Biochemist: Let's start with the two sequences, the target first. It is a TRCF domain-containing protein from Enterobacteriaceae, perhaps only one domain of it.

Target: PALIPEDYLPDVHARLILYKRIANAPDEEGLRELQVEMIDRFGLLPDPAKNLMRLTLLKLQAEKLGILKVDAGPQGGRIEFAADTQVDPLVG

Starting nanobody: QVQLVESGGGLVQPGGRLRLSCAASGFPFPPPVSQWYRQSPGTERELVAAIIGIGDPTDYGDSVKGRFTISRDNAKTTVYLEMNSLKPEDTATYYCSADLNAIDYWGRGTQVTVSS

Predicted complex (target, then binder):
């Protein structure tokens, strides 16, 4: 499961605030900083909370990739963006 | 425009059940967080239930845990609150809320009255 467990943070209001902050993290760095804050305040993340962070990170990466594909690959472009090396300015 | 419209409230006897609906429009669904809150006259607004857009975890206020269930139908862009084993203490105006970009949007509310 991907959630903030009750025994990690018993106060439902605090969990809801964190859910909102996680969902509204602007980028991977913001999410990482939030994870550090949680560890500092509440302790090491249990597995369900790690899963929530992984899914959120995946969502952020998917949004960047979706934007990148639209910007870099016109329709009719092959899979060069992902499979070939002809033009890929963001390989770095 | 963001709209959240609650329905399904009414008068019910103790031990009864109701299902509230929150029809959403004007934003990509589901939002990051959807919530139900309630408020009785003279009291502070109380969190009832929440469902998270990532992974669909749910959370509940202590006073309703085990009796209420939040759920979501993405095709109908609607959030639900199933209320079972209703008590007079559940009497309140119930509000649907959605978090979009760290701003909470609210519906007008629907009245639930539990009385014998």
């Amino acid at each position: 499961p991907a959630l903030i467990p009750e025994d990690y943070l018993p106060d439902v209001h605090a969990r809801l605030i964190l859910y909102k902050r996680i969902a509204n993290a602007p980028d991977e760095e913001g999410l990482r900083e939030l994870q550090v804050e949680m560890i500092d305040r509440f302790g090491l993340l249990p597995d369900p909370a790690k899963n929530l962070m992984r899914l959120t990170l995946l969502k952020l990466q998917a949004e960047k990739l979706g934007i990148l594909k639209v910007d870099a690959g016109p329709q009719g472009g092959r899979i060069e963006f992902a499979a070939d090396t002809q033009v890929d300015p963001l390989v770095g | 425009q963001v709209q959240l419209v609650e329905s399904g409230g009414g008068l019910v006897q103790p031990g009864g059940r109701l299902r509230l609906s929150c029809a959403a429009s004007g934003f990509p669904f589901p939002p990051p967080v959807s919530q139900w809150y309630r408020q009785s006259p003279g009291t502070e607004r109380e969190l009832v239930a929440a469902i998270i857009g990532i992974g669909d975890p749910t959370d509940y206020g202590d006073s309703v845990k085990g009796r209420f269930t939040i759920s979501r139908d993405n095709a109908k862009t609607t959030v639900y609150l199933e209320m079972n084993s209703l008590k007079p203490e559940d009497t309140a105006t119930y509000y649907c809320s959605a978090d979009l970009n760290a701003i909470d949007y609210w519906g007008r509310g629907t009245q639930v009255t539990v009385s014998s």

Where does the nanobody sit?

Structural biologist: Mostly on target helices, around E6, V12 to K20, N24 and L52 to K59, plus the loop residues A2 and L3. That surface mixes greasy patches with basic residues. In the starting model, binder L47 covers V12, H13 and L16, and I54 covers L55, T56 and K59. Binder D59 pairs with R15, K65 with E6, and D104 with K20. All of this is computed: a structure prediction model's interface score, not a laboratory assay, decides whether a mutant counts as better or worse.

Biochemist: Take G53R plus N101R. G53, in CDR2, has no steady target contact, and N101, in CDR3, only grazes N24. Do these changes do anything to binding at all?

Structural biologist: Yes, the prediction is much stronger binding, so both carry forward into the baseline. Yet R53 lies near K59, a like charge, and R101 still only grazes N24. I54 gains L52 and loses K59. These contacts don't explain so large a gain.

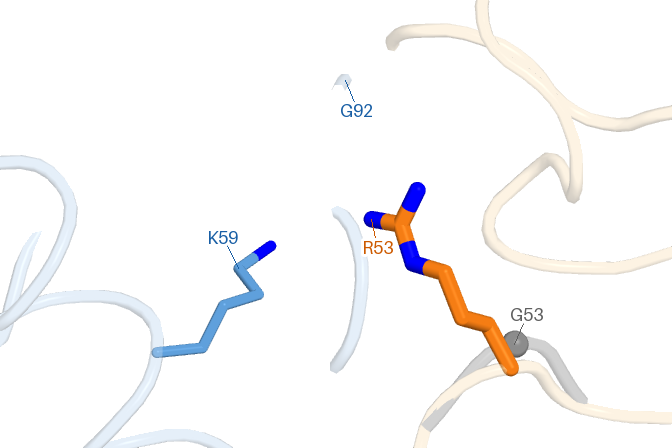
G53R near target K59 and G92, with the old side chain gray, the new one orange and the target's residues blue. Only one of the repeated predictions is pictured each time, with dashes for its possible hydrogen bonds; only those that persist from model to model count as bonds in the text.

Biochemist: Next, R53N, G55L and D104E together. R53 sits near K59, G55 lightly touches target A2 and L55, and D104 has its salt bridge with K20. Is this mutant worth pursuing for binding?

Structural biologist: No, it is predicted to bind worse, and the baseline stands. Binder L55 does pack against target L3 and L55, E104 keeps the salt bridge, and T58 gains a backbone hydrogen bond with A2. But A102 loses its contacts with N24, which may cost more than the new ones return.

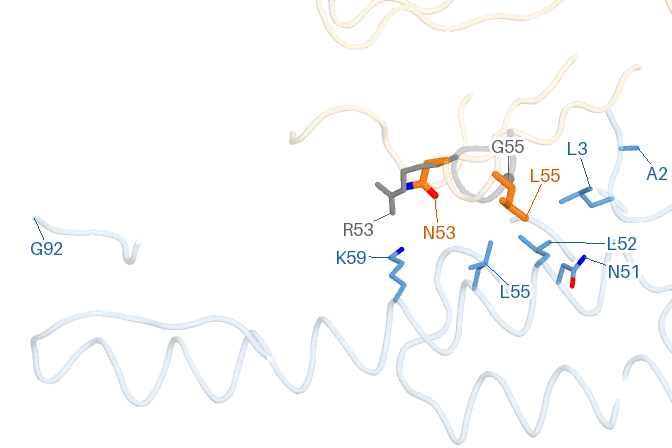
R53N and G55L beside target A2, L3, L52, L55 and K59.

Biochemist: Now P28L with D59G. P28, in CDR1, has no steady contact; D59, in CDR2, packs against V12 and forms a salt bridge with R15. How would you characterise the outcome?

Structural biologist: Severely impaired binding, by prediction, so neither change is kept. G59 only brushes V12 and R15, and L28 still finds no steady contact. Glycine has no charge to offer R15, a likely part of the loss, though the pair was tested together.

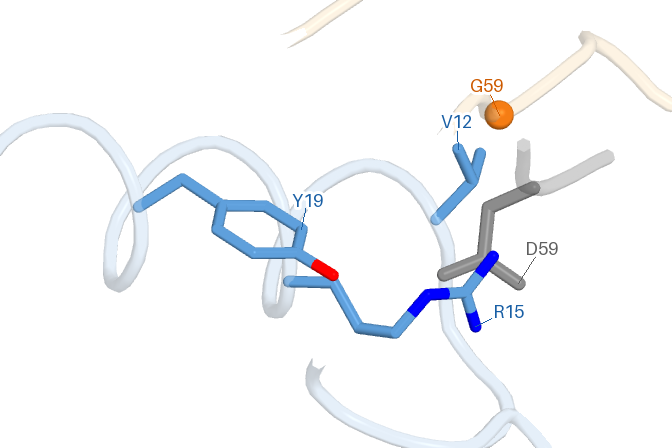
D59G facing target V12, R15 and Y19.

Biochemist: V33I plus A102G, then. V33 packs on K20; A102 packs on N24 and gives it a backbone hydrogen bond. Does the mutant compromise binding relative to the baseline?

Structural biologist: No, the model rates it an improvement, and both changes join the baseline. I33 now reaches Y19 as well as K20, while G102 keeps the backbone hydrogen bond. The larger greasy side chain at 33 plausibly helps, but A102G could contribute too.

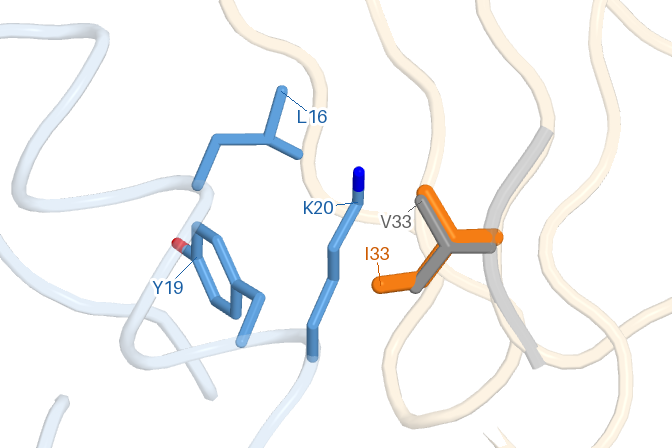
V33I against target L16, Y19 and K20.

Biochemist: The next mutant has I33V, I52N and P57R. I33 packs on Y19 and K20, I52 on Y19, and P57 on L3 and Y19. Does it make this a weaker binder of the target?

Structural biologist: Yes, far weaker as predicted, and the baseline is unchanged. The model gives no dependable placement, so new contacts can't be read. Putting polar or charged groups where greasy ones sat is a likely problem, but the three changes can't be separated.

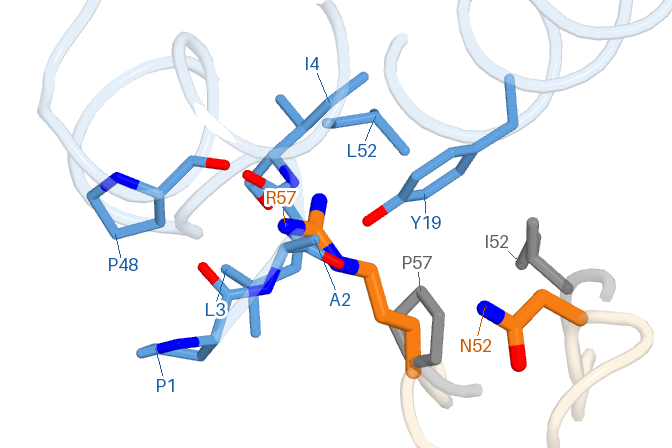
I52N and P57R laid onto the earlier design's pose, near target L3, Y19 and L52.

Biochemist: Q35D, I54Y and R101H come next. Q35 packs on L16, I54 on L52, L55 and T56, and R101 grazes N24. Do they do anything to binding at all?

Structural biologist: Yes, they weaken it greatly in the prediction, so all three are dropped. Again the placement is too uncertain to read contacts. Tyrosine is bulkier than isoleucine and may not suit the space at 54, but blame can't be assigned.

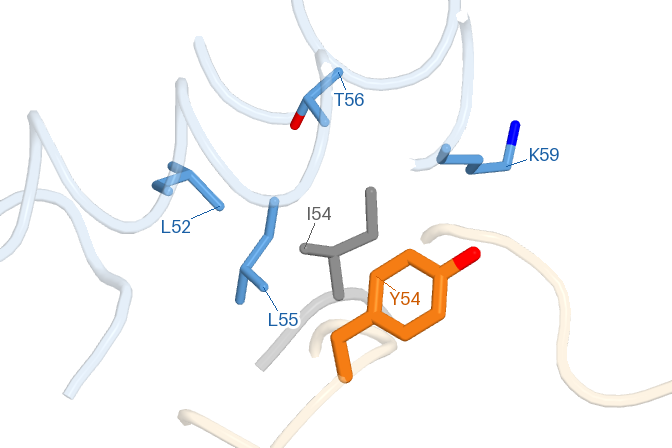
I54Y laid onto the earlier design's pose, near target L52, L55, T56 and K59.

Biochemist: Consider P57M with D99N. P57 packs on L3 and Y19; D99 packs on K20 and hydrogen-bonds to N24. Is that worth pursuing for binding?

Structural biologist: No, the computed result is worse, and the baseline holds. M57 keeps L3 but loses Y19, I54 loses L52, and D62 ends up near the like-charged E6. N99 keeps both of D99's contacts, so the thinner greasy contact around 57 is the likelier cause.

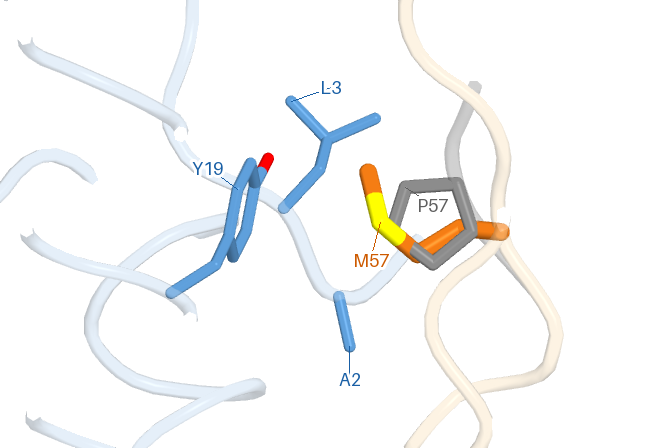
P57M beside target A2, L3 and Y19.

Biochemist: Here D99N is paired with R53A instead. R53 still sits near K59, and D99 contacts K20 and N24. How does binding come out?

Structural biologist: Essentially unchanged, according to the model, so the baseline keeps R53 and D99. A53 makes no steady contact, while N99 again packs on K20 and hydrogen-bonds to N24. Losing an arginine that faces another positive charge probably costs little.

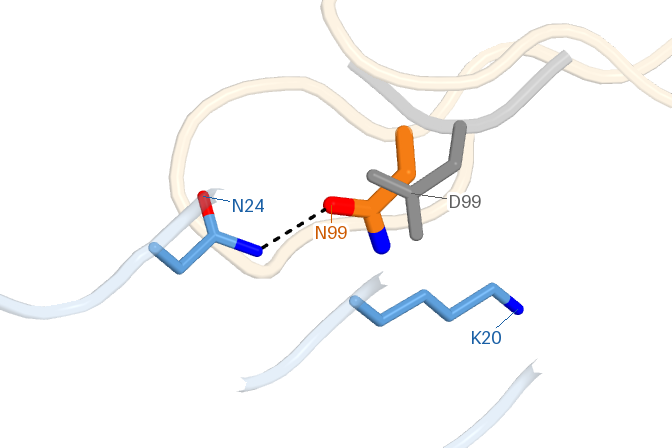
D99N with target K20 and N24.

Biochemist: D59N, R101H and G102D. D59 packs on V12 and pairs with R15, R101 grazes N24, and G102 gives N24 a backbone hydrogen bond. Does this mutant compromise binding relative to the baseline?

Structural biologist: Yes, badly, by prediction, and nothing carries over. N59 still hydrogen-bonds to R15 but has lost the charge and the V12 contact. H101 only grazes N24, while D102 packs on it and hydrogen-bonds to it. The missing charge opposite R15 may matter most, though three changes are mixed here.

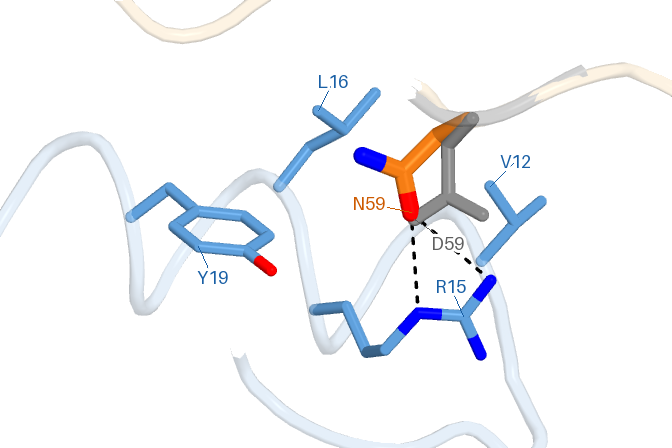
D59N with target V12, R15, L16 and Y19, the old binder laid onto the new pose.

Biochemist: Now P31I, D99N and R101E. P31 has no steady contact, D99 touches K20 and N24, and R101 grazes N24. Does this make a weaker binder of the target?

Structural biologist: No, a stronger one is predicted, and all three changes enter the baseline. E101 gains a backbone hydrogen bond to N24, N99 keeps its contacts, and I33 adds A23. D62 also lies near E6, which shouldn't help. The extra hydrogen bond may contribute; I31 itself touches nothing steadily.

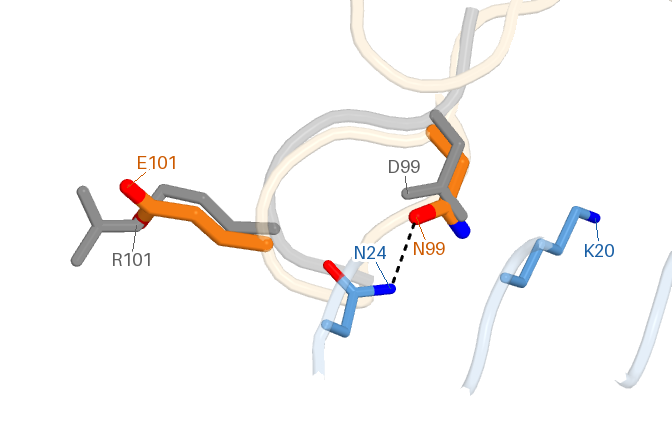
D99N and R101E around target K20 and N24.

Biochemist: I52L with E101R: I52 packs on Y19, and E101 makes that backbone hydrogen bond to N24. Any effect on binding?

Structural biologist: Yes, a large predicted loss, and the baseline remains. L52 still packs on Y19 and R101 keeps the backbone hydrogen bond, but I54 loses L52 of the target. Leucine is the same size as isoleucine but shaped differently, which may disturb the neighbouring packing.

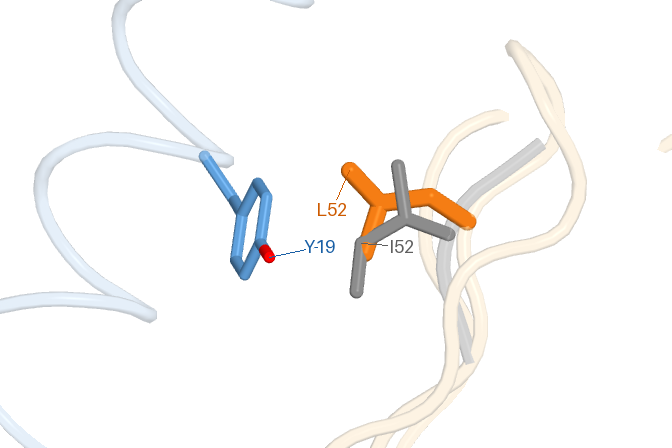
I52L against target Y19.

Biochemist: P32N, T58Q and E101R. P32 and T58 have no steady target contacts, while E101 bonds to N24 through its backbone. Is the mutant worth pursuing for binding?

Structural biologist: No, it is expected to bind worse, so the baseline stays put. N32 packs on A23 and A50 on L16, but I33 loses A23 and R101 only grazes N24. Q58 remains without steady contact. A polar asparagine may be a poor substitute for isoleucine against A23.

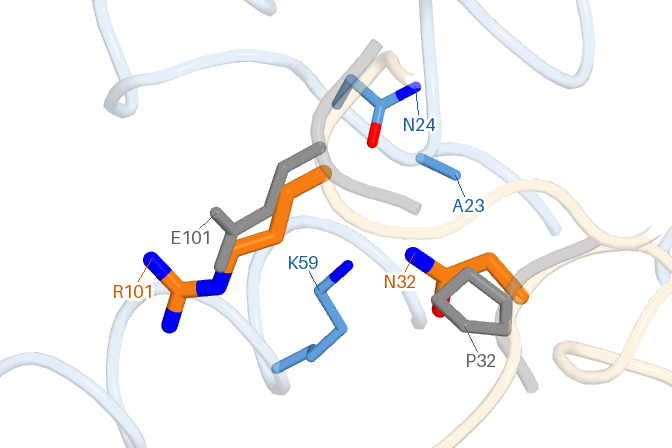
P32N and E101R near target A23, N24 and K59.

Biochemist: Let's pair P32N with I52L. P32 starts without a steady contact and I52 packs on Y19. Characterise that outcome?

Structural biologist: Strongly impaired binding in the model, so both are set aside. N32 gains A23 and L52 keeps Y19, yet I54 loses L52 and T56, and P57 loses Y19. That shrinking greasy contact is a plausible reason.

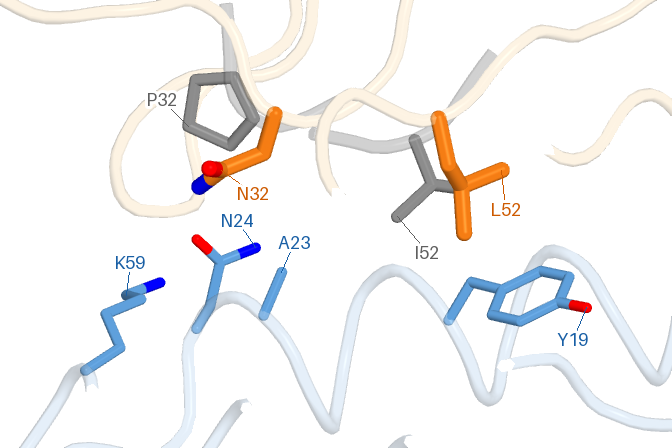
P32N and I52L near target Y19, A23, N24 and K59.

Biochemist: And P32N with E101R, leaving T58 alone? P32 touches nothing steadily; E101 has its backbone hydrogen bond to N24. Does this compromise binding relative to the baseline?

Structural biologist: Yes, the prediction is weaker binding, and the baseline is kept. N32 packs on A23 as I33 lets go of it, and R101 retains the backbone hydrogen bond. So the loss doesn't depend on T58Q, but P32N and E101R remain entangled.

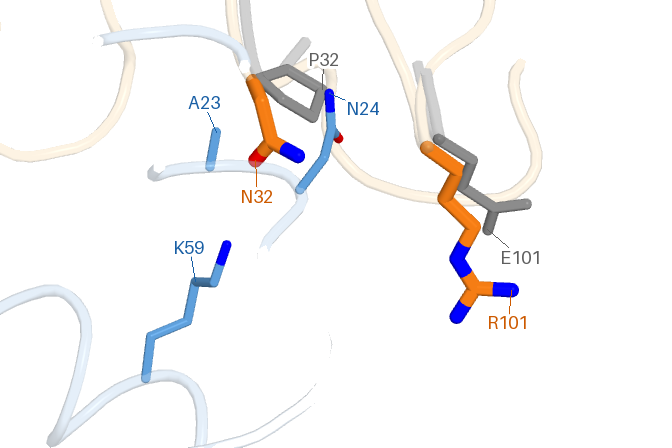
P32N and E101R beside target A23, N24 and K59.

Biochemist: P28T, I52L and T58Q next. P28 and T58 lack steady contacts, and I52 packs on Y19. Is this a weaker binder of the target?

Structural biologist: Yes, much weaker as modelled, and no change is retained. The placement isn't reliable enough to describe new contacts or single out a cause.

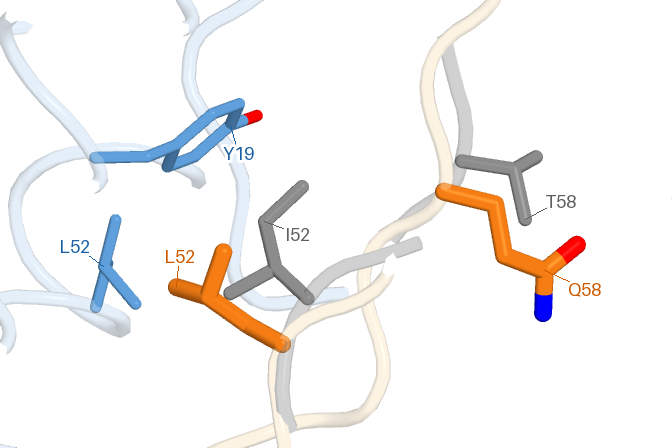
I52L and T58Q near target Y19 and L52.

Biochemist: Then P28T and I52L without T58Q, from the same starting contacts. What happens to binding?

Structural biologist: It is predicted to fall sharply, leaving the baseline as it was. The binder shifts on the target. L52 still packs on Y19, but L47 loses H13, I54 loses L52 and P57 loses Y19. T28 makes no steady contact. The altered shape at 52 may unsettle its greasy neighbours.

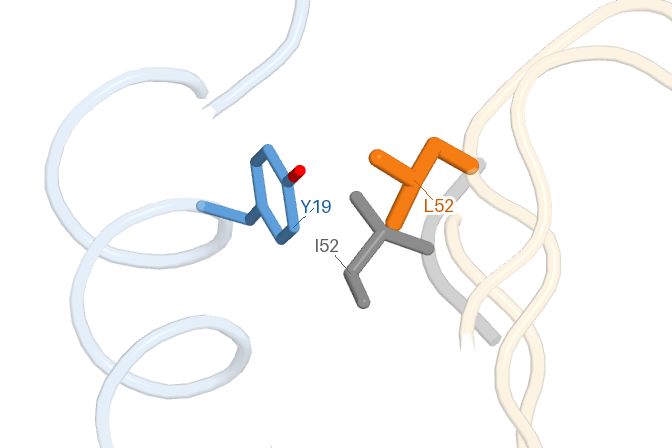
I52L beside target Y19.

Biochemist: So which design finishes as the overall best?

Structural biologist: The baseline from the P31I, D99N and R101E mutant. Against the starting nanobody it carries P31I, V33I, G53R, D99N, N101E and A102G, and its predicted binding is far better.

Final nanobody: QVQLVESGGGLVQPGGRLRLSCAASGFPFPIPISQWYRQSPGTERELVAAIIRIGDPTDYGDSVKGRFTISRDNAKTTVYLEMNSLKPEDTATYYCSANLEGIDYWGRGTQVTVSS

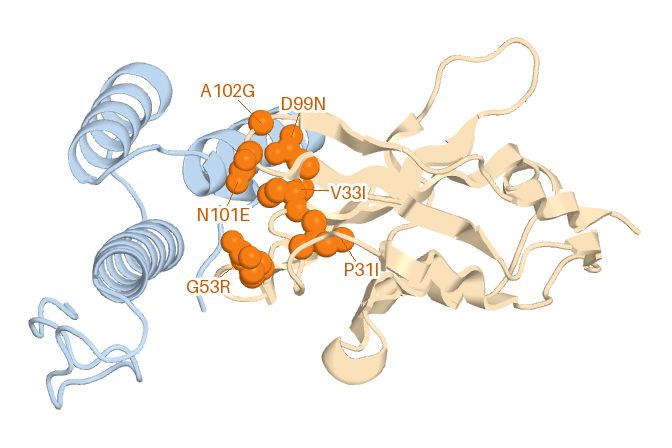
The whole final complex, with the target pale blue, the binder pale orange and the side chains that differ from the start as orange spheres.

Biochemist: What does this target want from a binder, then?

Structural biologist: The predictions favor a compact greasy centre. Keep I52 on Y19: I52L appears in four mutants, all with large predicted losses, though never alone. Keep I54 over L52, L55 and T56, and P57 over L3 and Y19; the replacements tried there all came in losing combinations. I33 looks better than valine, with the same caution.

Charge matters around that centre. An acid at 59 suits R15, since both glycine and asparagine there accompany large losses. D104 pairs with K20, and E104 can too, though its mutant fared worse. K65 facing E6 and L47 on V12, H13 and L16 were never changed, so their value is inferred from contacts alone.

At 99, asparagine does the same job as aspartate. Near N24, backbone hydrogen bonds from 101 and 102 seem useful, but the best side chain at 101 is unsettled. R53 came in with a large gain, yet alanine did about as well alongside D99N, so it isn't a clear requirement.

Avoid polar or charged replacements in the greasy centre, and don't trust a new contact by itself: N32 reaches A23 in three mutants, and all three are predicted to bind worse.